# Shaping a minibinder for a Caulobacter NO VEIN domain protein

The target is a Protein NO VEIN C-terminal domain-containing protein from Caulobacter sp. HMWF025, or possibly one domain of it. Its site spans several helices and adjoining loops, mixing hydrophobic and charged side chains.

Target sequence: MLTAFAPRWTYAETVVEAVERQLIARPALFAAAVRPAALFAPEGFALPVESPPPVFDPRQVEPGPAAGRLIARFDPAVRDAADRFLVETGLAAVLALEQHRLRHHGRPDLAARVRPTGAGDAAGCDLLSPATDGSVQRIAVKTTTGGPATPFALTDAEQALWTDRPDVFRLYRLYDLGRDLRFYRLRPPQPL

Starting binder, with 84 residues and three helices: SMSEEEIKEFLEEFEEALEELLEEAKEIYLEAIKHIPDPEEREEFIDEIIDIVMRFVYIVLGPYKDYKNALNMVGEFYRWLKNN

Predicted starting complex, target first:
Amino acid sequence: MLTAFAPRWTYAETVVEAVERQLIARPALFAAAVRPAALFAPEGFALPVESPPPVFDPRQVEPGPAAGRLIARFDPAVRDAADRFLVETGLAAVLALEQHRLRHHGRPDLAARVRPTGAGDAAGCDLLSPATDGSVQRIAVKTTTGGPATPFALTDAEQALWTDRPDVFRLYRLYDLGRDLRFYRLRPPQPL
Amino acid sequence: SMSEEEIKEFLEEFEEALEELLEEAKEIYLEAIKHIPDPEEREEFIDEIIDIVMRFVYIVLGPYKDYKNALNMVGEFYRWLKNN
């Protein structure tokens, strides 16, 4: 008979409980695990600095049942996606990046056309930005106050664009917001 | 915001917590494998433990950038699991 809670799942829950004991015993770690992004509000910011993507996959696939408990309570990807200030600040930063890029290529006319998506636009991206040939890139923005390996999630619509429109879909991952804002870019067919 | 010294002290506290967690996880693993004789099931269990430990790292260090020492500690732990 297949057990509903295989022995490994039971012992995996014991590891989760050990994690929770460490957090409970250490107020500074607990505060870091739950802290909202507004505490790192930038005063204004210089353009983010590009860095290579991190070594391991920050987009972790489905967790096992035990790890799901930690995600439900302390998941940075859920926390960051729900933080309106983080989302809006990151969007403004990437808009500035795209405008700067296009001006640097001698195309202020295209830079003026960079814009957030609105109600009439297809789902799955946050910005529409012309390439230097005039085609339109579809950019998703994921922002965190955490480091480069902080997990993030793609929506179903973003995953669909990643798959269906690799020619124009780009993802900007912004991290260290509130310190030295940095970013990396991902584009299909790079591993997700 | 935290000073560089405060960040260093925070990272040291986290690394201590991670070390304690990994030692306890080794004990849990050794007990668990008495009941998991199938090598493929054992590999799945190792992956799940690593996922939980990495979630702890991400949850705590998400606001801070220095993951290198934590990743080295988890890598040594992973190799220990594979050899025991």

None of these binders was made or tested; all structures and binding effects are predictions. Each candidate is compared with the baseline, the best design so far, and mutations always refer to the binder.

## Helix 2 and its neighbours

Problem: Does p.Phe45Gln with p.Tyr64Thr make the binder less sticky?

Solution: Yes, it is predicted to be less sticky, so the baseline stays. In helix 2, Phe45 rests against target Arg8, Tyr11 and Ala12, which glutamine only grazes. Loop residue Thr64 gains contacts with target Phe40 and Arg179, perhaps too little to repay the lost aromatic packing.

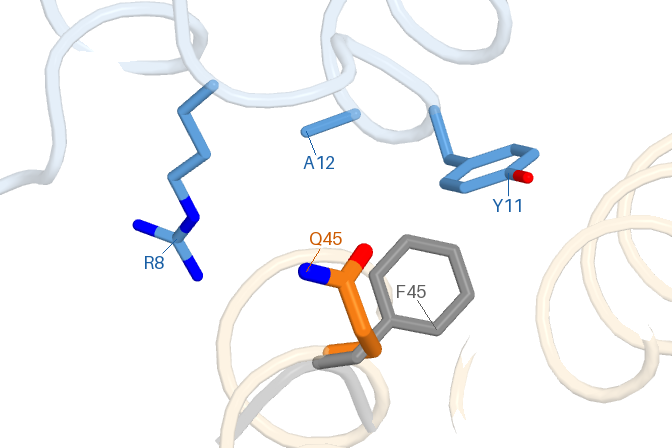
Mutation p.Phe45Gln is overlaid near target Arg8, Tyr11 and Ala12, with the old side chain gray, the new orange and target residues blue. Each close-up shows one of several predicted models, with close polar atoms joined by dashes; the description keeps to bonds found in a majority of the models.

Problem: Is complex formation favoured by p.Glu20Arg with p.Phe45Met?

Solution: Predicted formation is about unchanged, and neither is kept. In helix 1, Arg20 loses glutamate's bonds to target Gln22 and Arg26. Met45 still meets target Tyr11, now joined by binder Glu48 and Ile49, which may compensate.

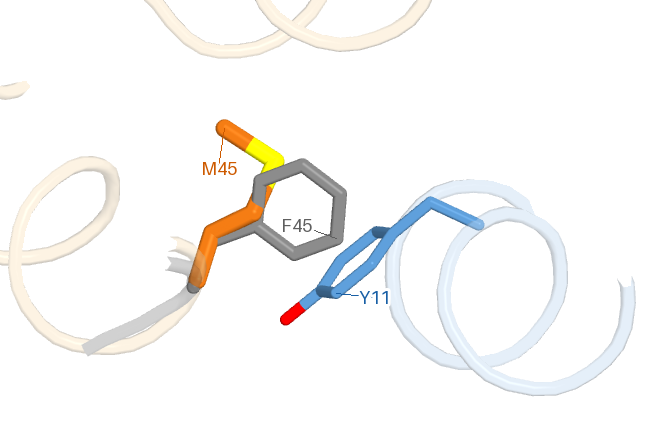
Mutation p.Phe45Met is overlaid beside target Tyr11.

Problem: How would p.Arg55Ile with p.Tyr58Met change the interaction?

Solution: It is predicted to strengthen greatly, and this candidate becomes the baseline. Arg55 met target Ile71; Ile55 also reaches target Ala67 and Leu70. Tyr58 had no stable partner, whereas Met58 nestles against target Ala82, Phe85, Leu86 and Thr145. Nonpolar side chains plausibly suit these largely hydrophobic patches, but the pose also shifts, and neither helix 2 mutation can take sole credit.

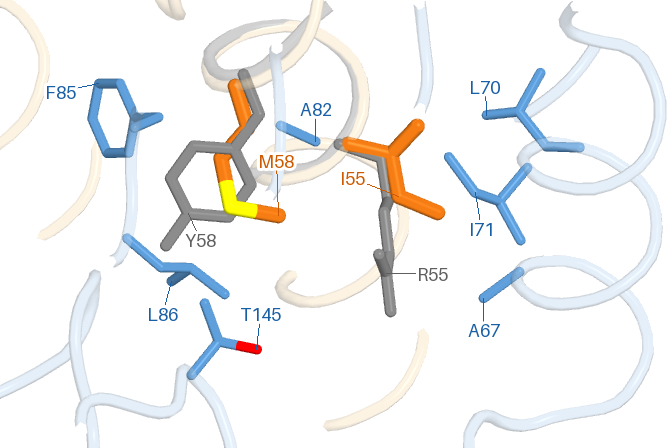
Mutations p.Arg55Ile and p.Tyr58Met are overlaid among target Ala67, Leu70, Ile71, Phe85 and Leu86.

Problem: What is the net effect of p.Phe56Val with p.Ile59Trp?

Solution: A predicted loss in binding, so both are dropped. Val56 keeps target Val19 but trades target Gln22 and Leu23 for Phe30. Trp59 adds target Phe30 to isoleucine's partners. Moving bulk along helix 2 may spoil the fit.

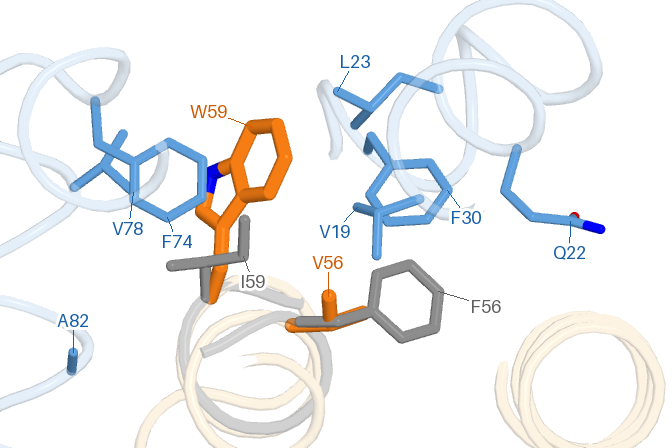
Mutations p.Phe56Val and p.Ile59Trp appear with target Val19, Leu23, Phe30 and Phe74.

## The loop and the flanking helices

Problem: Is the binder less sticky with p.Asp66Pro and p.Tyr67Lys?

Solution: No, it is predicted to be stickier, and both join the baseline. Lys67 keeps tyrosine's contacts with target Phe85 and Thr89 while exchanging target Phe45 for Phe40. Neither Asp66 nor Pro66 has a steady partner here, though proline may stiffen the loop.

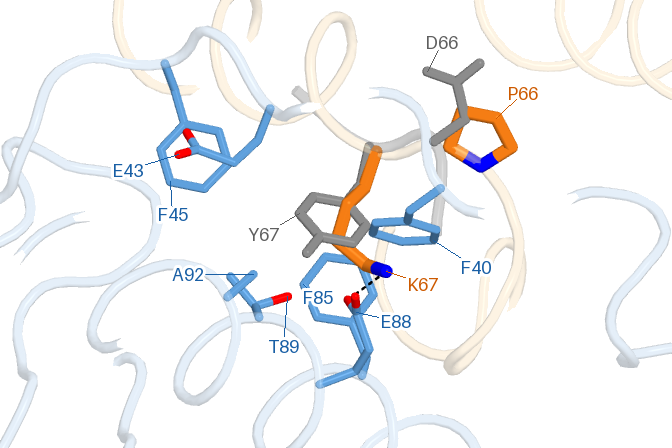
Mutations p.Asp66Pro and p.Tyr67Lys appear with target Phe40, Phe45, Phe85 and Glu88.

Problem: Do p.Phe14Met and p.Tyr78Ile favour or disfavour the complex?

Solution: They strongly disfavour it in the prediction, and the baseline stands. Phe14 in helix 1 leaned on target Leu29, and Tyr78 in helix 3 on target Arg179. The candidate cannot be placed reliably, so its contacts offer no explanation.

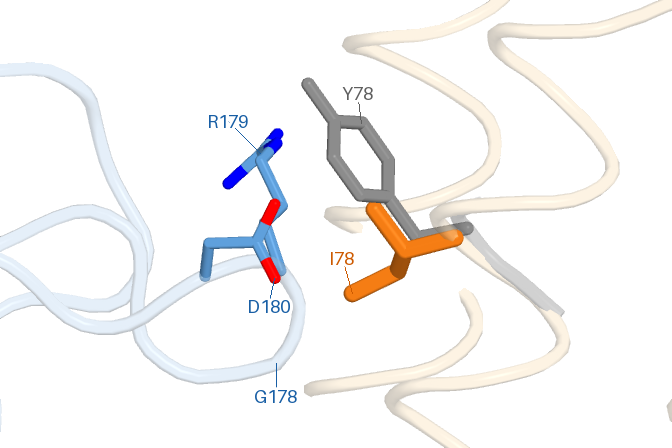
Mutation p.Tyr78Ile is laid onto the baseline pose near target Gly178, Arg179 and Asp180.

Problem: How would p.Ile7Leu with p.Asn72Glu alter the interaction?

Solution: It is expected to strengthen, and both carry forward. Leu7 touches target Ala37 as isoleucine did, while position 72 in helix 3 remains without a steady partner. Binder Ser1 and Met2 gain backbone hydrogen bonds to target Arg35 and Ala38, suggesting a better seated N-terminus.

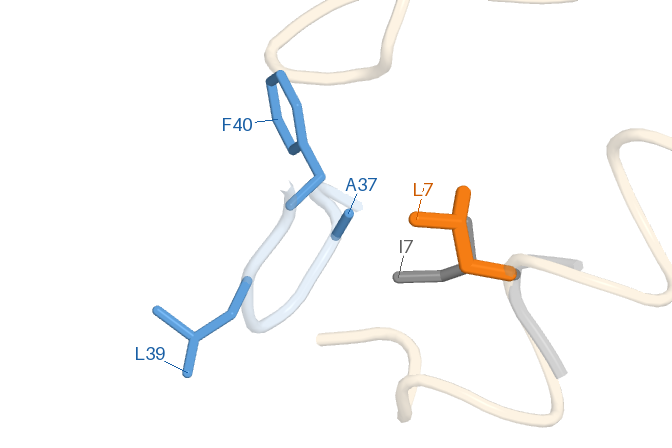
Mutation p.Ile7Leu appears with target Ala37, Leu39 and Phe40.

Problem: What net change follows p.Phe14Trp with p.Val74Ser?

Solution: A loss in computed binding; neither is kept. Trp14 retains target Leu29, and Ser74 in helix 3 adds a hydrogen bond to target Gly178. However, binder Ser1 and Met2 lose their backbone bonds, which may outweigh that addition.

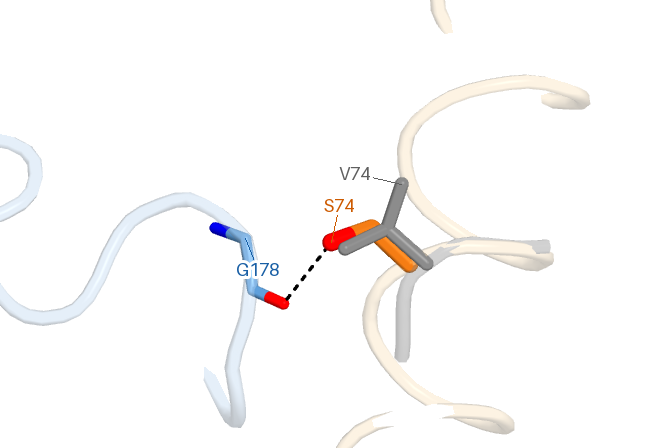
Mutation p.Val74Ser appears beside target Gly178.

## Around the turn after helix 2

Problem: Does p.Val60Glu with p.Gly62Ile reduce stickiness?

Solution: Yes, predicted stickiness falls sharply, and the baseline holds. Val60 lay against target Leu29; Glu60 brings a charge against target Phe30, probably at a cost. Ile62 finds no lasting contact and may strain a turn that suits glycine.

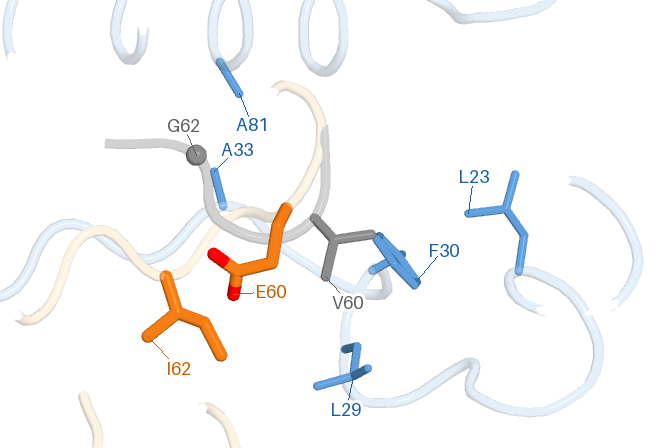
Mutations p.Val60Glu and p.Gly62Ile appear with target Leu29, Phe30, Ala33 and Ala81.

Problem: Is complex formation favoured by p.Pro66Asp with p.Lys67Tyr?

Solution: It is predicted to be strongly disfavoured, so this reversion is discarded. Asp66 only brushes target Phe40, where proline now rests. Tyr67 packs against the target but forfeits the baseline lysine's salt bridge to target Glu88 and backbone bond to target Glu43. A stiff, positively charged loop seems to suit this acidic neighbourhood.

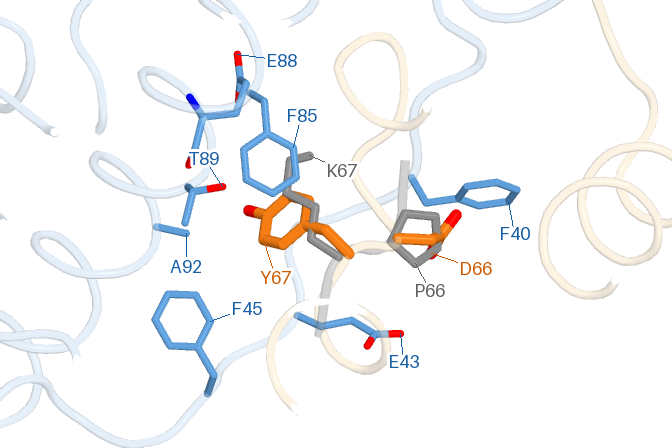
Mutations p.Pro66Asp and p.Lys67Tyr appear with target Phe40, Glu43, Phe85 and Glu88.

Problem: How would p.Glu20Asp with p.Lys65Arg affect the interaction?

Solution: The modelled interaction hardly changes, and the baseline stays. Asp20 loses the hydrogen bond to target Gln22 but keeps the salt bridge to target Arg26. Arg65, like lysine, bonds to the target's backbone. Preserving both charges may explain the tolerance.

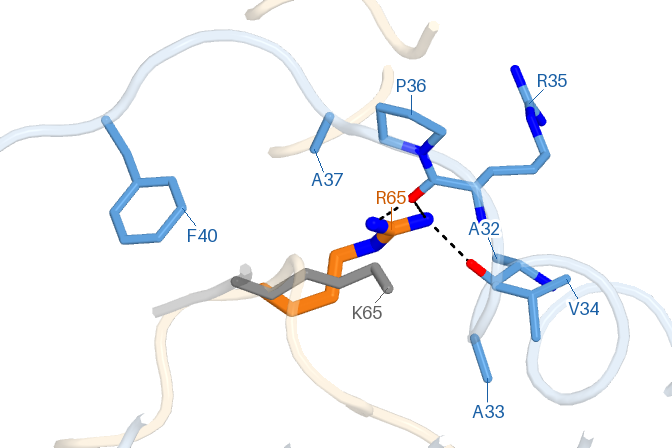
Mutation p.Lys65Arg appears with target Ala32, Ala33, Arg35 and Ala37.

Problem: What is the net effect of p.Ile55Lys with p.Pro66Asp?

Solution: A large predicted loss; both are dropped. Lys55 keeps target Ile71 but loses target Ala67 and Leu70. Asp66 exchanges packing on target Phe40 for a place near the like-charged target Glu43. Lost packing and repulsion could both contribute.

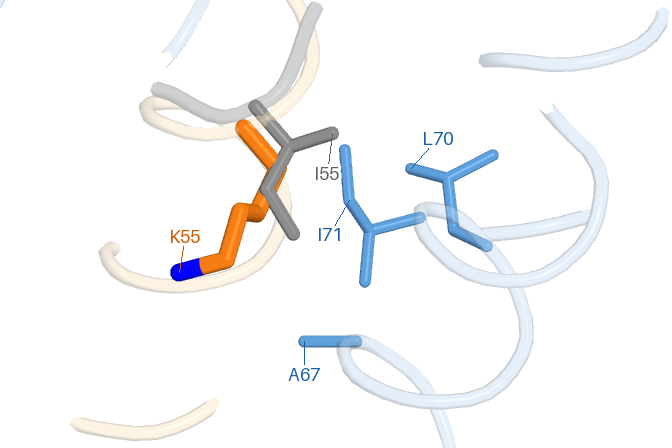
Mutation p.Ile55Lys appears with target Ala67, Leu70 and Ile71.

## The N-terminus, helix 1 and the central patch

Problem: Do p.Ser1Gly and p.Val60Gly make the binder less sticky?

Solution: No, it is predicted to be about equally sticky, and neither is adopted. Gly1 keeps the backbone bond to target Arg35, which needs no side chain. Gly60 loses target Leu29, but binder Phe14 and Phe56 now reach target Phe30, possibly compensating.

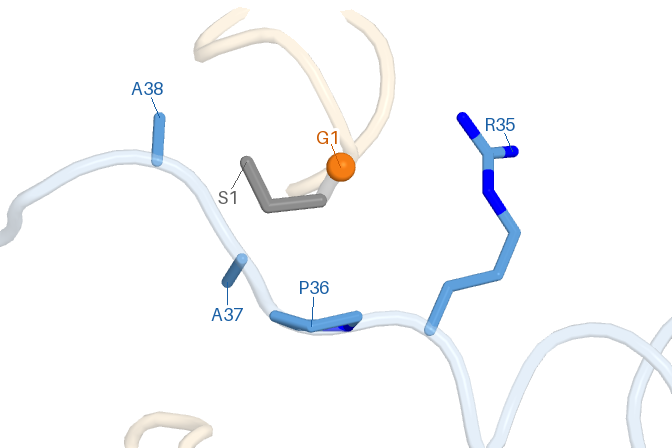
Mutation p.Ser1Gly appears with target Arg35 and Pro36.

Problem: Do p.Glu24Arg and p.Glu31Gln favour or disfavour the complex?

Solution: Neither, by prediction, so the baseline remains. Arg24 gives up the salt bridge to target Arg21, and Gln31 loosens contact with target Tyr11. These helix 1 contacts appear dispensable.

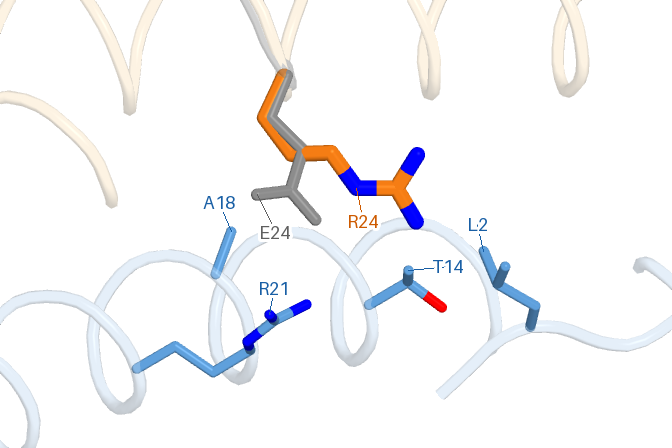
Mutation p.Glu24Arg appears with target Thr14, Ala18 and Arg21.

Problem: How would p.Met2Tyr with p.Ile59Trp change the interaction?

Solution: It is predicted to weaken greatly, and both are discarded. Tyr2 bonds to target Ala32 but loses methionine's backbone pairing with target Pro36 and Ala38. Trp59 keeps target Phe30 while leaving target Phe74 and Val78 for Leu23. Both candidates carrying Trp59 fare worse, hinting at excess bulk, although neither isolates it.

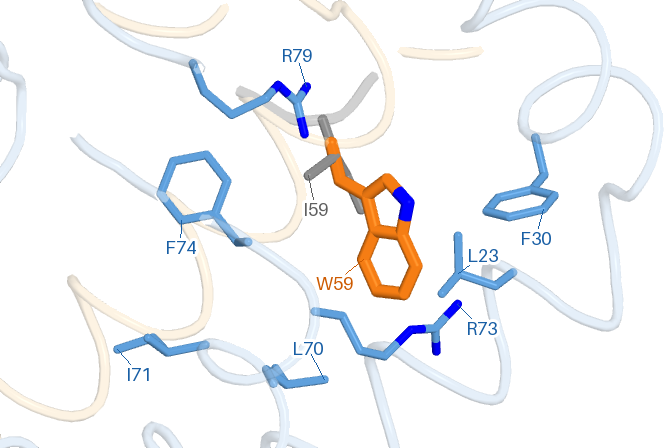
Mutation p.Ile59Trp appears with target Leu23, Phe30 and Phe74.

Problem: What net change follows p.Glu13Lys with p.Tyr78Glu?

Solution: A large loss in predicted binding; the baseline stands. Glu13 formed a salt bridge with target Arg26, which lysine might repel, and Tyr78 lay against target Arg179. With no dependable pose for this candidate, the cause is uncertain.

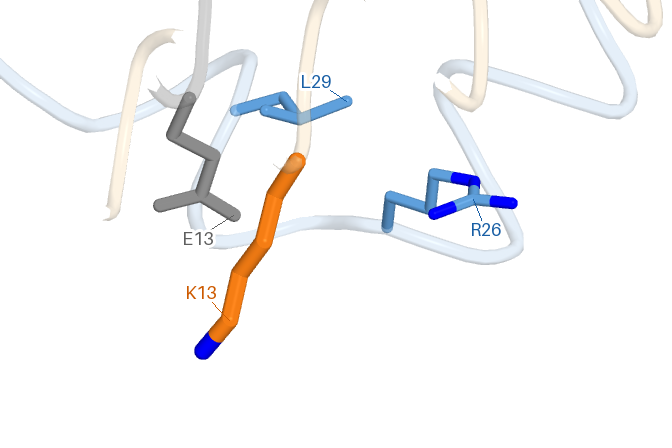
Mutation p.Glu13Lys is laid onto the baseline pose near target Arg26 and Leu29.

Problem: Is the binder less sticky with p.Met58Leu and p.Gly62Tyr?

Solution: Yes, far less in the prediction, so neither is kept. Leu58 holds target Phe85 and Leu86 but loses target Ala82 and Thr145, perhaps lacking methionine's reach. Tyr62 settles on target Ala81, which glycine only skimmed, yet may distort the turn.

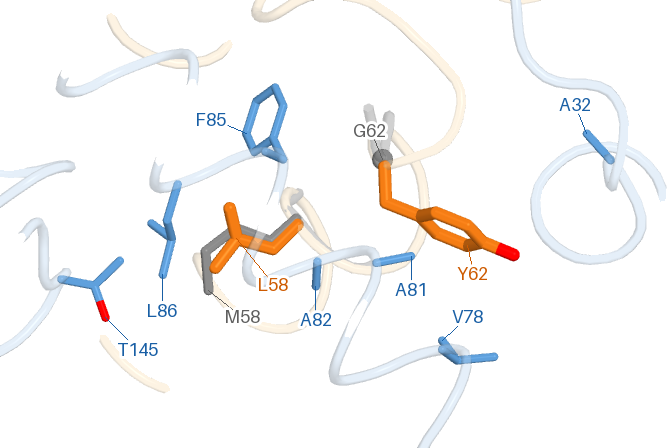
Mutations p.Met58Leu and p.Gly62Tyr appear with target Ala81, Ala82, Phe85, Leu86 and Thr145.

## The whole interface

The best design carries p.Ile7Leu, p.Arg55Ile, p.Tyr58Met, p.Asp66Pro, p.Tyr67Lys and p.Asn72Glu. Its interface is confidently modelled, and its predicted binding is far better than the starting design's.

Final sequence: SMSEEELKEFLEEFEEALEELLEEAKEIYLEAIKHIPDPEEREEFIDEIIDIVMIFVMIVLGPYKPKKNALEMVGEFYRWLKNN

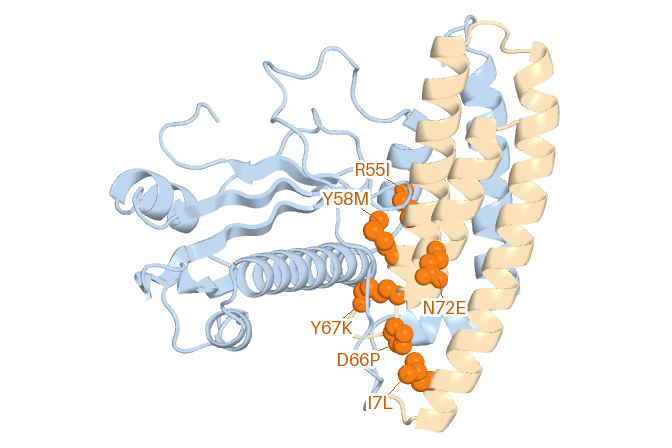
The final complex shows the target in pale blue, the binder in pale orange and the mutated side chains as orange spheres.

The predictions favour a hydrophobic face on binder helix 2: Ile55 against target Leu70 and Ile71, flexible Met58 against target Phe85 and Leu86, and Phe56 and Ile59 alongside. In the binder's loop they favour small Gly62, rigid Pro66 and positive Lys67 near target Glu88. They also favour binder Leu7, N-terminal backbone pairing with the target, acidic Glu13 facing target Arg26, and aromatic Tyr78 on target Arg179. Binder positions 20, 24 and 31 look more forgiving.

The predictions argue against charge at binder positions 55 and 60, glutamine at 45, tryptophan at 59, bulk at 62 and aspartate at 66. Because the mutations come in pairs, each single-position preference remains an inference.